# Fitting a helical minibinder to a GntR family regulator

The target was a DNA-binding transcriptional regulator of the GntR family from Sphingomonadaceae, possibly just one domain of the full protein. The binding site combined a helix with nearby loops.

Target sequence: MNAGVTSERVYDALKRQLLGGSVPPGERLEPKKLAVLLASSVTPVRDALHRLTGEQIVEMRTAEGFHLPLVTEPGLRELIWWNGELLRFALKRWTERPNAVSLSIGAASYADSVRMLFSAVASMSGHPVLRGEIEAVSDRLNAARIAEAHGAVNADEEITALAWTLEMGDVRALILRVAAFHRRRLALVPAIVEAIYRRD

Starting binder: MEKERAEIILREFIPVAKELLSKEDLEELEKLKEEIESGEDDEVSEELIRKMRRLLRKFNYKHPKEFIKIAKAVFEALGKL

This is the structural model for those sequences.
């Protein structure tokens, strides 16, 4: 058996499970239980959990083990604010080159569409470190994106407008639309947090 | 930009725009469409892409609701690729 390939498969599967919004915030993540779920031995699951802890997707609590972090209004507000700052920085580094990334957002979920859009903006900066930071924040926001699809009025039209603005290379308009997107999400934080905890 | 993508954009844009664009802008758009369609490469030249984007941004400024309808149609069509 190729242990390296198996470990990456387990990490990817676990990450998708935890980001998908089906696991309640604060939930204990038991390696043995997850190993059964993922059709894996325990060792690659523990390795994946430690890796995810380093990525701040999982939390290791002394004496209590691995947990999915709690979501709070202040914490979520900070992440949304930070996402907006990273994107603004990426847009300020945007060159005049017509390197607009081609997007395919038609059948994608709302959460995936937002991730794809912000990853595309990050790629336009030409700075791999910045792109990595934006993608990492997207991971940490994924459950919130899933939850906000529920309460965000006109979210589909908003994402379409953003994607089209990016397609047209209209950086000035994109800066304004990204800022407005984040302002609207900051206003929704109480509703988003409520929705995350009521996911039935 | 790939030729097929540009063709889809123009295919969705022209029918909506023809009733709303000036005669000069419509003529430029039709010429652009023909230049893109006649190209042998799978990639559209940077010059043609810039021309297309300029016309689309001009249209968006004047007709934002119609522009969003076009954008929705384009992304729906691209999702079928």

The target helix presented E157, T160, A161, A163, W164, E167 and M168, with loops around P98 to A107 and G169 to D170. The binder had 81 residues, so every higher number below belongs to the target, and every mutation to the binder. All structures and effects on binding were computed predictions, not measurements.

## Helices 1 and 3 and their neighbors

The first mutant changed E to F at position 46 and R to P at position 57, both in helix 3. E46 had rested on P98, while R57 hydrogen-bonded to the M168 backbone and touched D170. Computed binding went down sharply, leaving no reliable binding geometry. Proline cannot supply that hydrogen bond and disrupts helices, making it the likelier culprit.

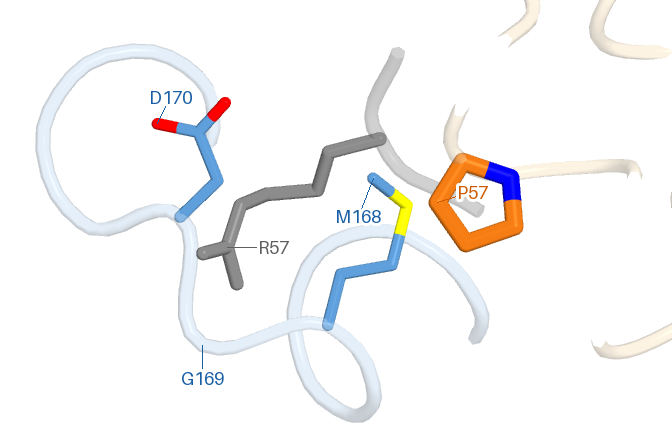
R to P at position 57 near target M168, G169 and D170, with the old side chain gray, the new one orange and the target blue. Throughout, dashed lines are the polar contacts of just the one model drawn; the text follows the consensus of the predictions, so the two can differ.

Next came R to T at position 5 and R to K at position 53. In helix 1, R5 had touched S102, hydrogen-bonded to the L103 backbone and formed a salt bridge with E167. R53 had bonded to the E167 backbone and lain against M168. The pair was predicted to diminish binding greatly, and the binder's placement became uncertain. Threonine lacks arginine's reach, and lysine lacks its broad hydrogen-bonding tip.

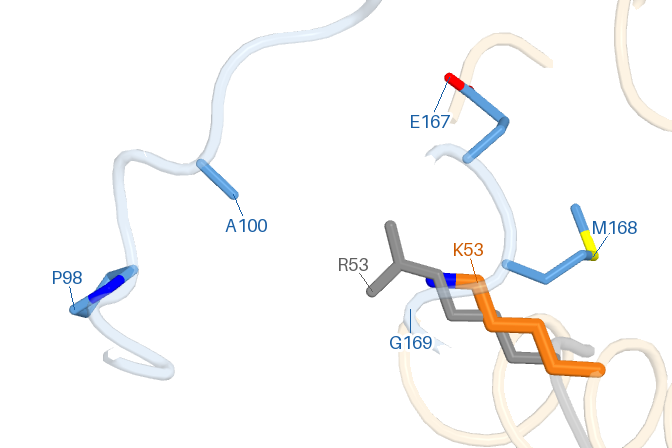
R to K at position 53 beside target P98, E167 and M168.

Another mutant paired R to K at position 53 with I to L at position 9, where isoleucine had grazed W164 and E167. It was expected to hurt badly and had no dependable docked structure. With R5 intact this time, suspicion fell on the lysine, although it was never tested alone.

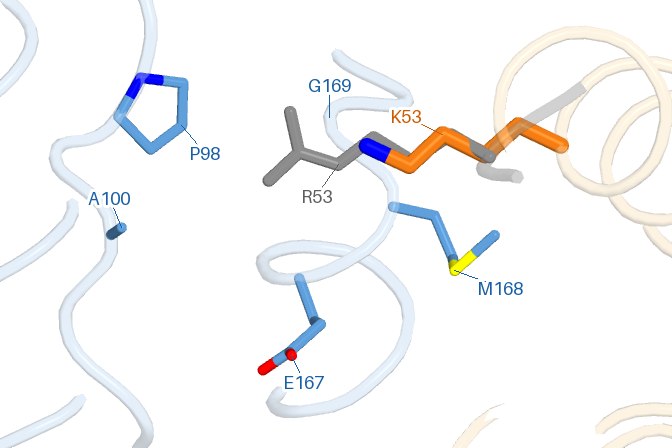
R to K at position 53, with target E167, M168 and G169.

L to E at position 56 came with V to L at position 74, in helix 4. Both original residues had pressed against W164, and L56 also against M168. Computed binding fell steeply, with no clear placement. Burying a charge against these nonpolar side chains was probably costly, and leucine may have added crowding.

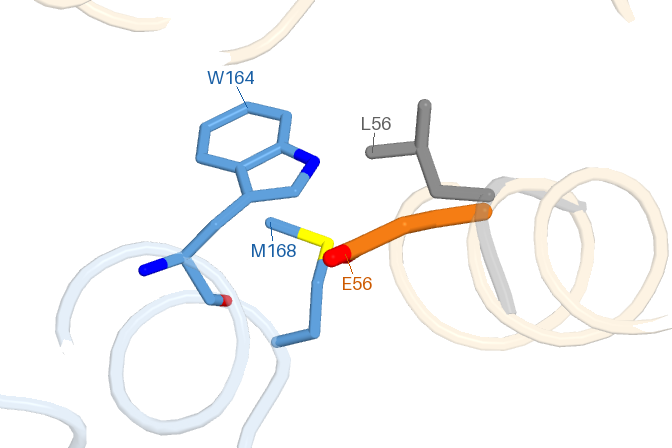
L to E at position 56, overlaid on the earlier pose beside target W164 and M168.

R to D at position 5 and I to V at position 9 altered the salt bridge to E167 and the light contact with W164. They were predicted to diminish binding, and the complex could not be modelled with confidence. Aspartate would face the like charge of E167, a plausible source of repulsion.

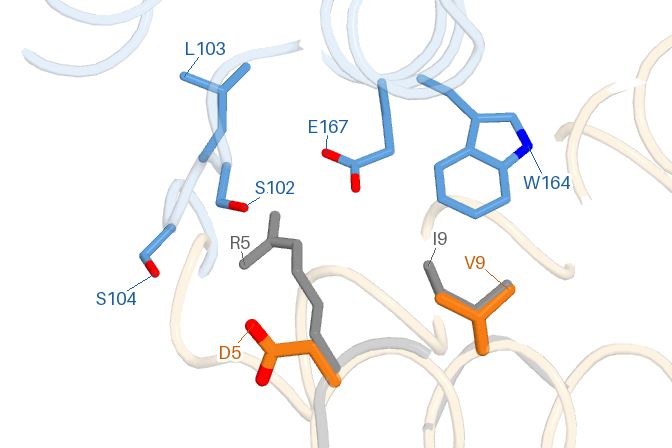
R to D at position 5 and I to V at position 9, overlaid on the earlier pose near target L103, W164 and E167.

R to F at position 53 replaced the hydrogen-bond partner of the E167 backbone, while L to M at position 78 changed a helix 4 residue that skimmed L103. Computed binding dropped a long way, without a trustworthy pose. Phenylalanine cannot donate that bond, again suggesting a need for arginine.

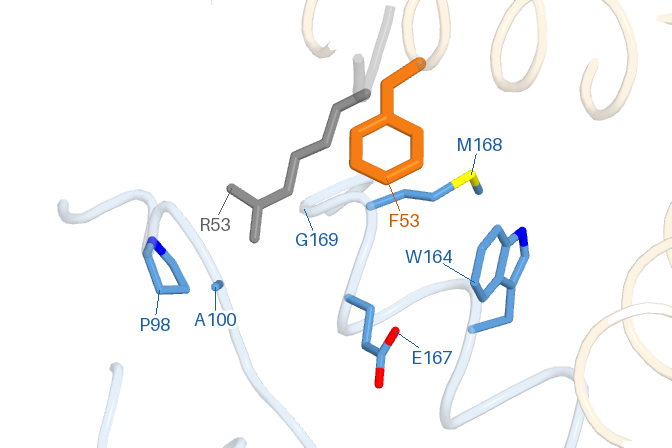
R to F at position 53 near target W164, E167 and M168.

The next mutant combined D to G at position 42, a loop site with no lasting target contact, and E to D at position 46, against P98. It was predicted to boost binding and became the running best. D46 only brushed P98, but N60 now met M168 and F67 met A161. A more flexible loop or a shorter acid may have let the binder settle differently.

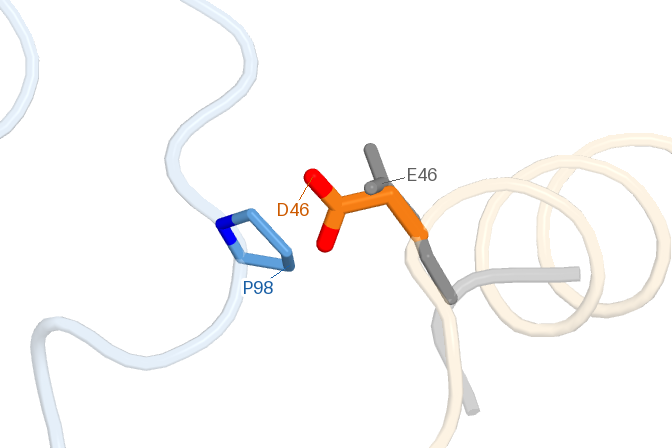
E to D at position 46 beside target P98.

## Helix 4 and the face around W164

On that background came I to V at position 68 and V to I at position 74. I68 had touched E157 and A161, and V74 had touched W164. Computed binding went down heavily. V68 kept only E157 and I74 stayed on W164. K72 gained contact with T160, but N60, F67 and I70 lost their hold on M168, A161 and W164, respectively. Extra bulk at 74 may have nudged the helices apart.

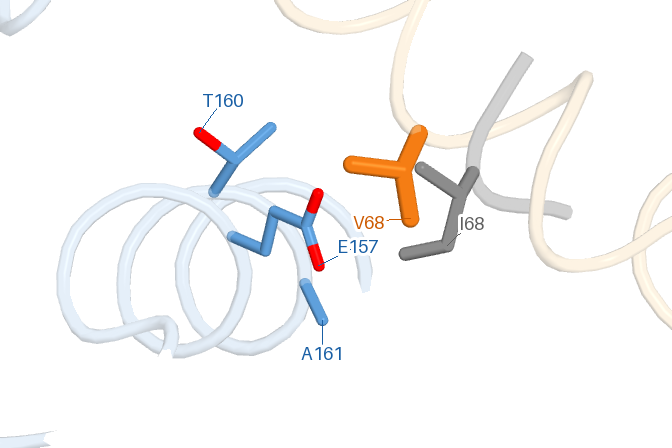
I to V at position 68 near target E157, T160 and A161.

E to R at position 43, a loop residue just reaching N99, was combined with V to K at position 74, against W164. This was expected to hurt severely, and no convincing arrangement emerged. A long, charged lysine probably fitted poorly in valine's nonpolar space.

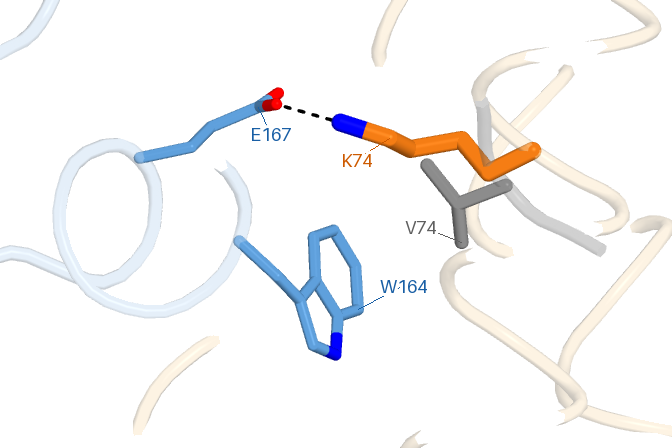
V to K at position 74 near target W164 and E167.

E to K at position 76 and G to A at position 79 changed helix 4 residues with no consistent target contact. Computed binding went up, and both mutations joined the running best. K76 still made no steady contact, while A79 nestled against G106. Alanine may have filled a small gap and stabilized the helix, though lysine could also have contributed.

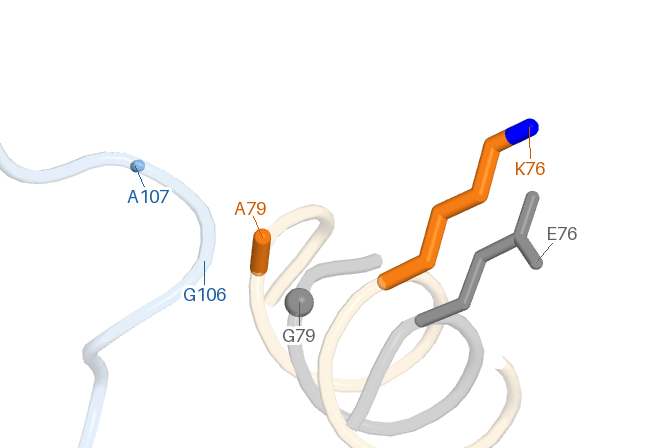
G to A at position 79 and E to K at position 76, with target G106 and A107.

M to Y at position 1 accompanied F to N at position 75. M1 had brushed N99 and E167, whereas F75 had sat against I105, A163 and W164. The mutant was predicted to diminish binding substantially. Y1 hydrogen-bonded to E167 and N75 to W164, but I9 lost E167, and F67 lost A161 and R177. The new polar bonds apparently could not replace phenylalanine's nonpolar packing.

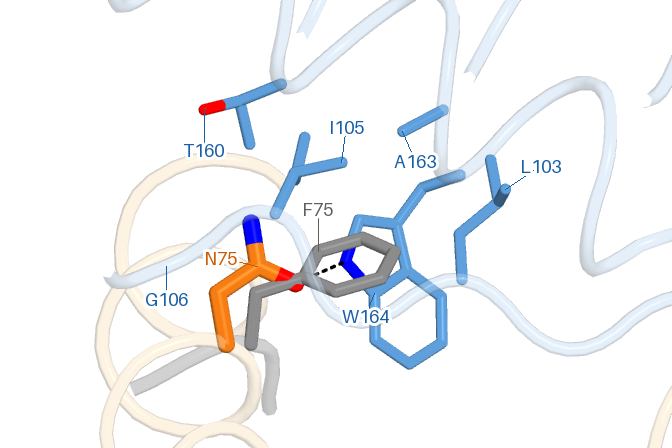
F to N at position 75 among target I105, A163 and W164.

## Around the interface, from helix 1 to helix 4

R to K at position 11 and K to E at position 58 involved residues that did not steadily touch the target. Computed binding stayed about level, so the running best was retained. Neither replacement engaged the target, which probably explains the tolerance. Elsewhere, R5 gained a hydrogen bond to S102 and R50 a salt bridge with E96, without evident benefit.

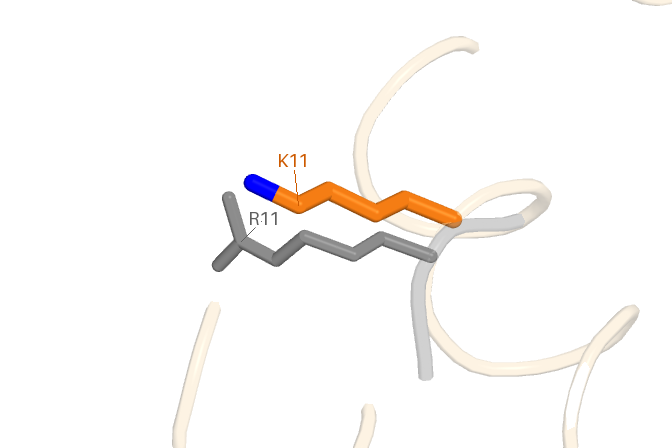
R to K at position 11, with no target residue near enough to draw.

D to E at position 46 was tried with F to Y at position 67. D46 by then hydrogen-bonded to N99, and F67 contacted A161, W164 and R177. The combination was expected to hurt considerably. E46 formed a salt bridge with R97 and F75 reached T160, but Y67 kept only W164, I9 lost E167, and R57 lost its packing against M168. The added hydroxyl or the longer acid may have shifted the binder.

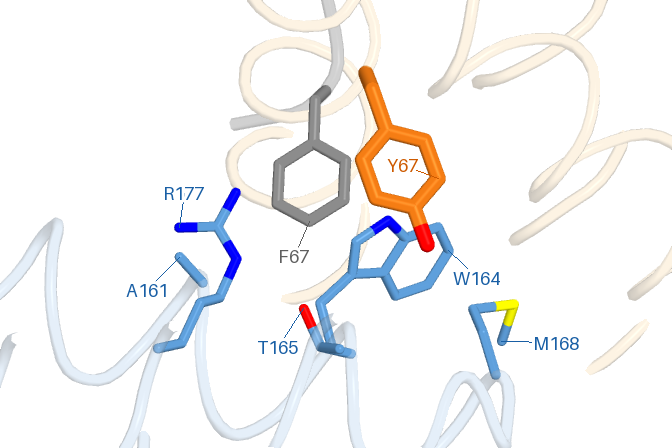
F to Y at position 67 near target A161, W164 and R177.

R to Q at position 5 came with I to V at position 9. R5 had held S102, L103 and E167, and I9 now leaned on W164 and E167. Computed binding plunged, and the pose was unresolved. Glutamine can hydrogen-bond but cannot form a salt bridge, so the charge probably mattered.

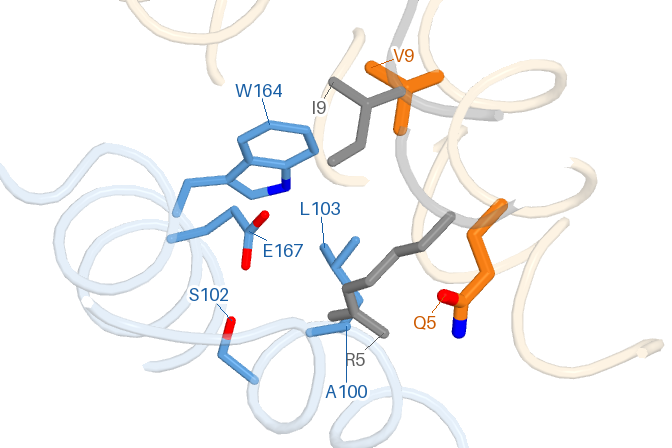
R to Q at position 5 and I to V at position 9 near target L103, W164 and E167.

R to Y at position 5, the E167 partner, was paired with N to L at position 60, where asparagine in helix 3 had hydrogen-bonded to W164. A large drop in binding was predicted, with no secure placement. Both replacements gave up polar interactions, and either could have been responsible.

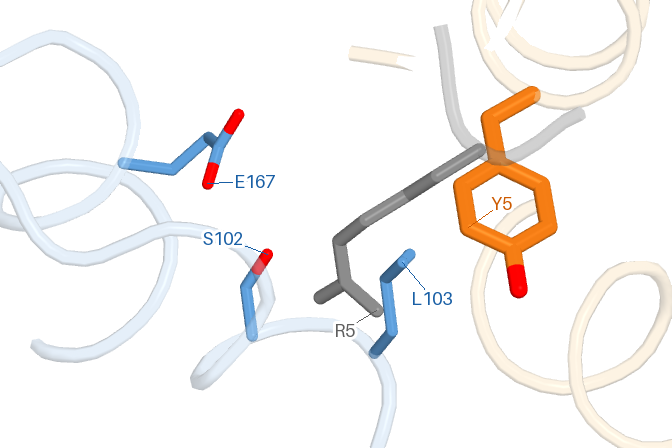
R to Y at position 5 beside target S102, L103 and E167.

R to A at position 5 altered the same salt bridge, alongside A to S at position 71, which had sat against W164. Computed binding went far down, again without a credible complex. Losing arginine could explain this by itself, so serine's effect remained unclear.

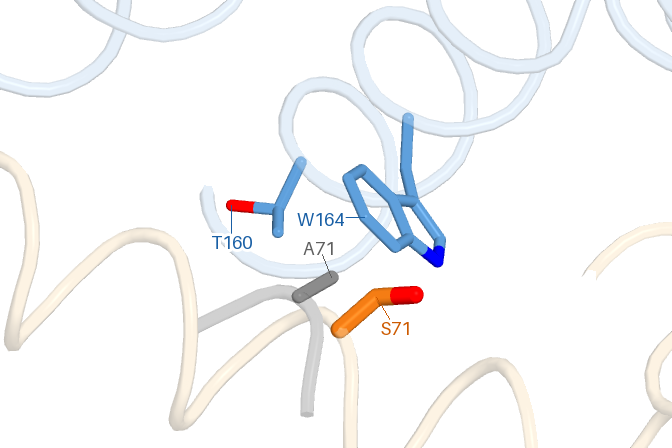
A to S at position 71 near target T160 and W164.

F to A at position 67 was combined with I to V at position 68. F67 had contacted A161, W164 and R177, and I68 had contacted E157, T160 and A161. The pair was predicted to boost binding and became the running best. A67 only grazed W164, V68 touched its partners lightly, and the M1 backbone gained a hydrogen bond to N99. The contacts did not readily explain the gain, though less bulk may have eased the fit. Valine's appearance here also suggested that isoleucine at 74 had caused the earlier loss.

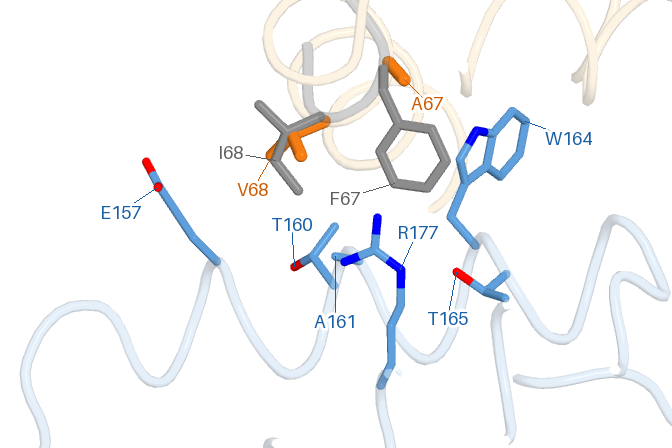
F to A at position 67 and I to V at position 68 near target E157, A161, W164 and R177.

L to I at position 21, a loop site without steady target contact, came with N to S at position 60, the hydrogen-bond partner of W164. Computed binding was essentially unchanged, and neither mutation was kept. I21 stayed out of contact, S60 preserved the bond and touched M168, and R53 reached G169. Either small polar residue seemed adequate at 60.

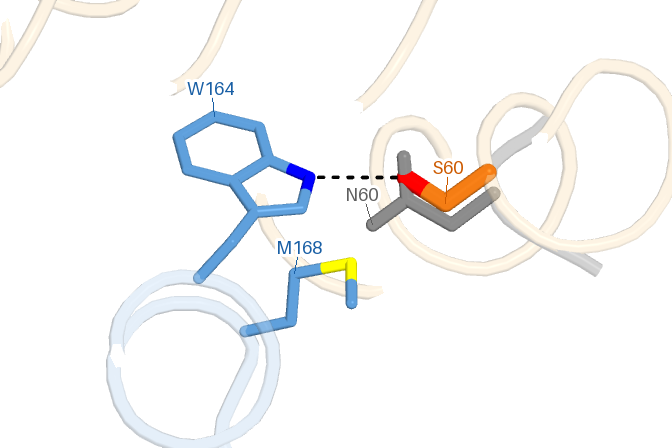
N to S at position 60 beside target W164 and M168.

## What the target favored

The best design overall carried D to G at position 42, E to D at position 46, F to A at position 67, I to V at position 68, E to K at position 76 and G to A at position 79. It was predicted to bind far better than the starting binder, with a confidently modelled interface.

Final binder: MEKERAEIILREFIPVAKELLSKEDLEELEKLKEEIESGEDGEVSDELIRKMRRLLRKFNYKHPKEAVKIAKAVFKALAKL

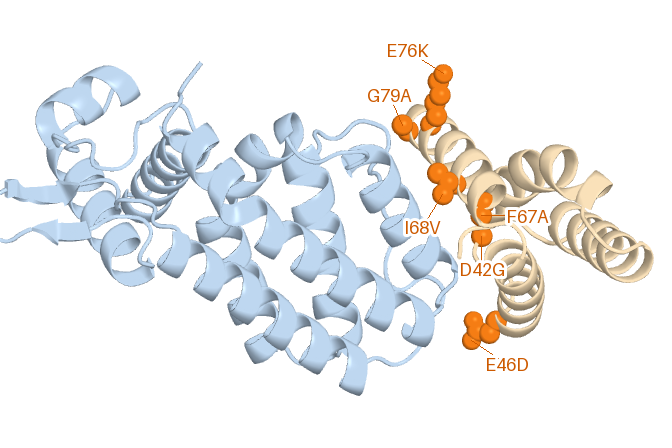
The final complex, with the target pale blue, the binder pale orange and the changed side chains as orange spheres.

Because mutations came in pairs, individual preferences remained inferences. The predictions favored nonpolar side chains around target W164: binder I9, L56, A71, a compact V74 and an aromatic F75, with a small polar residue at 60 supplying a hydrogen bond. They also favored arginines at binder positions 5, 53 and 57, engaging the charge of E167 and the backbones of L103, E167 and M168.

At the margins, the preferred combinations had small residues: G42 with D46 near P98, A67 with V68, and A79 against G106, introduced with K76. The predictions argued against replacing the three arginines, putting charged or polar groups at 56, 74 or 75, adding bulk at 67 or 74, and placing proline in helix 3.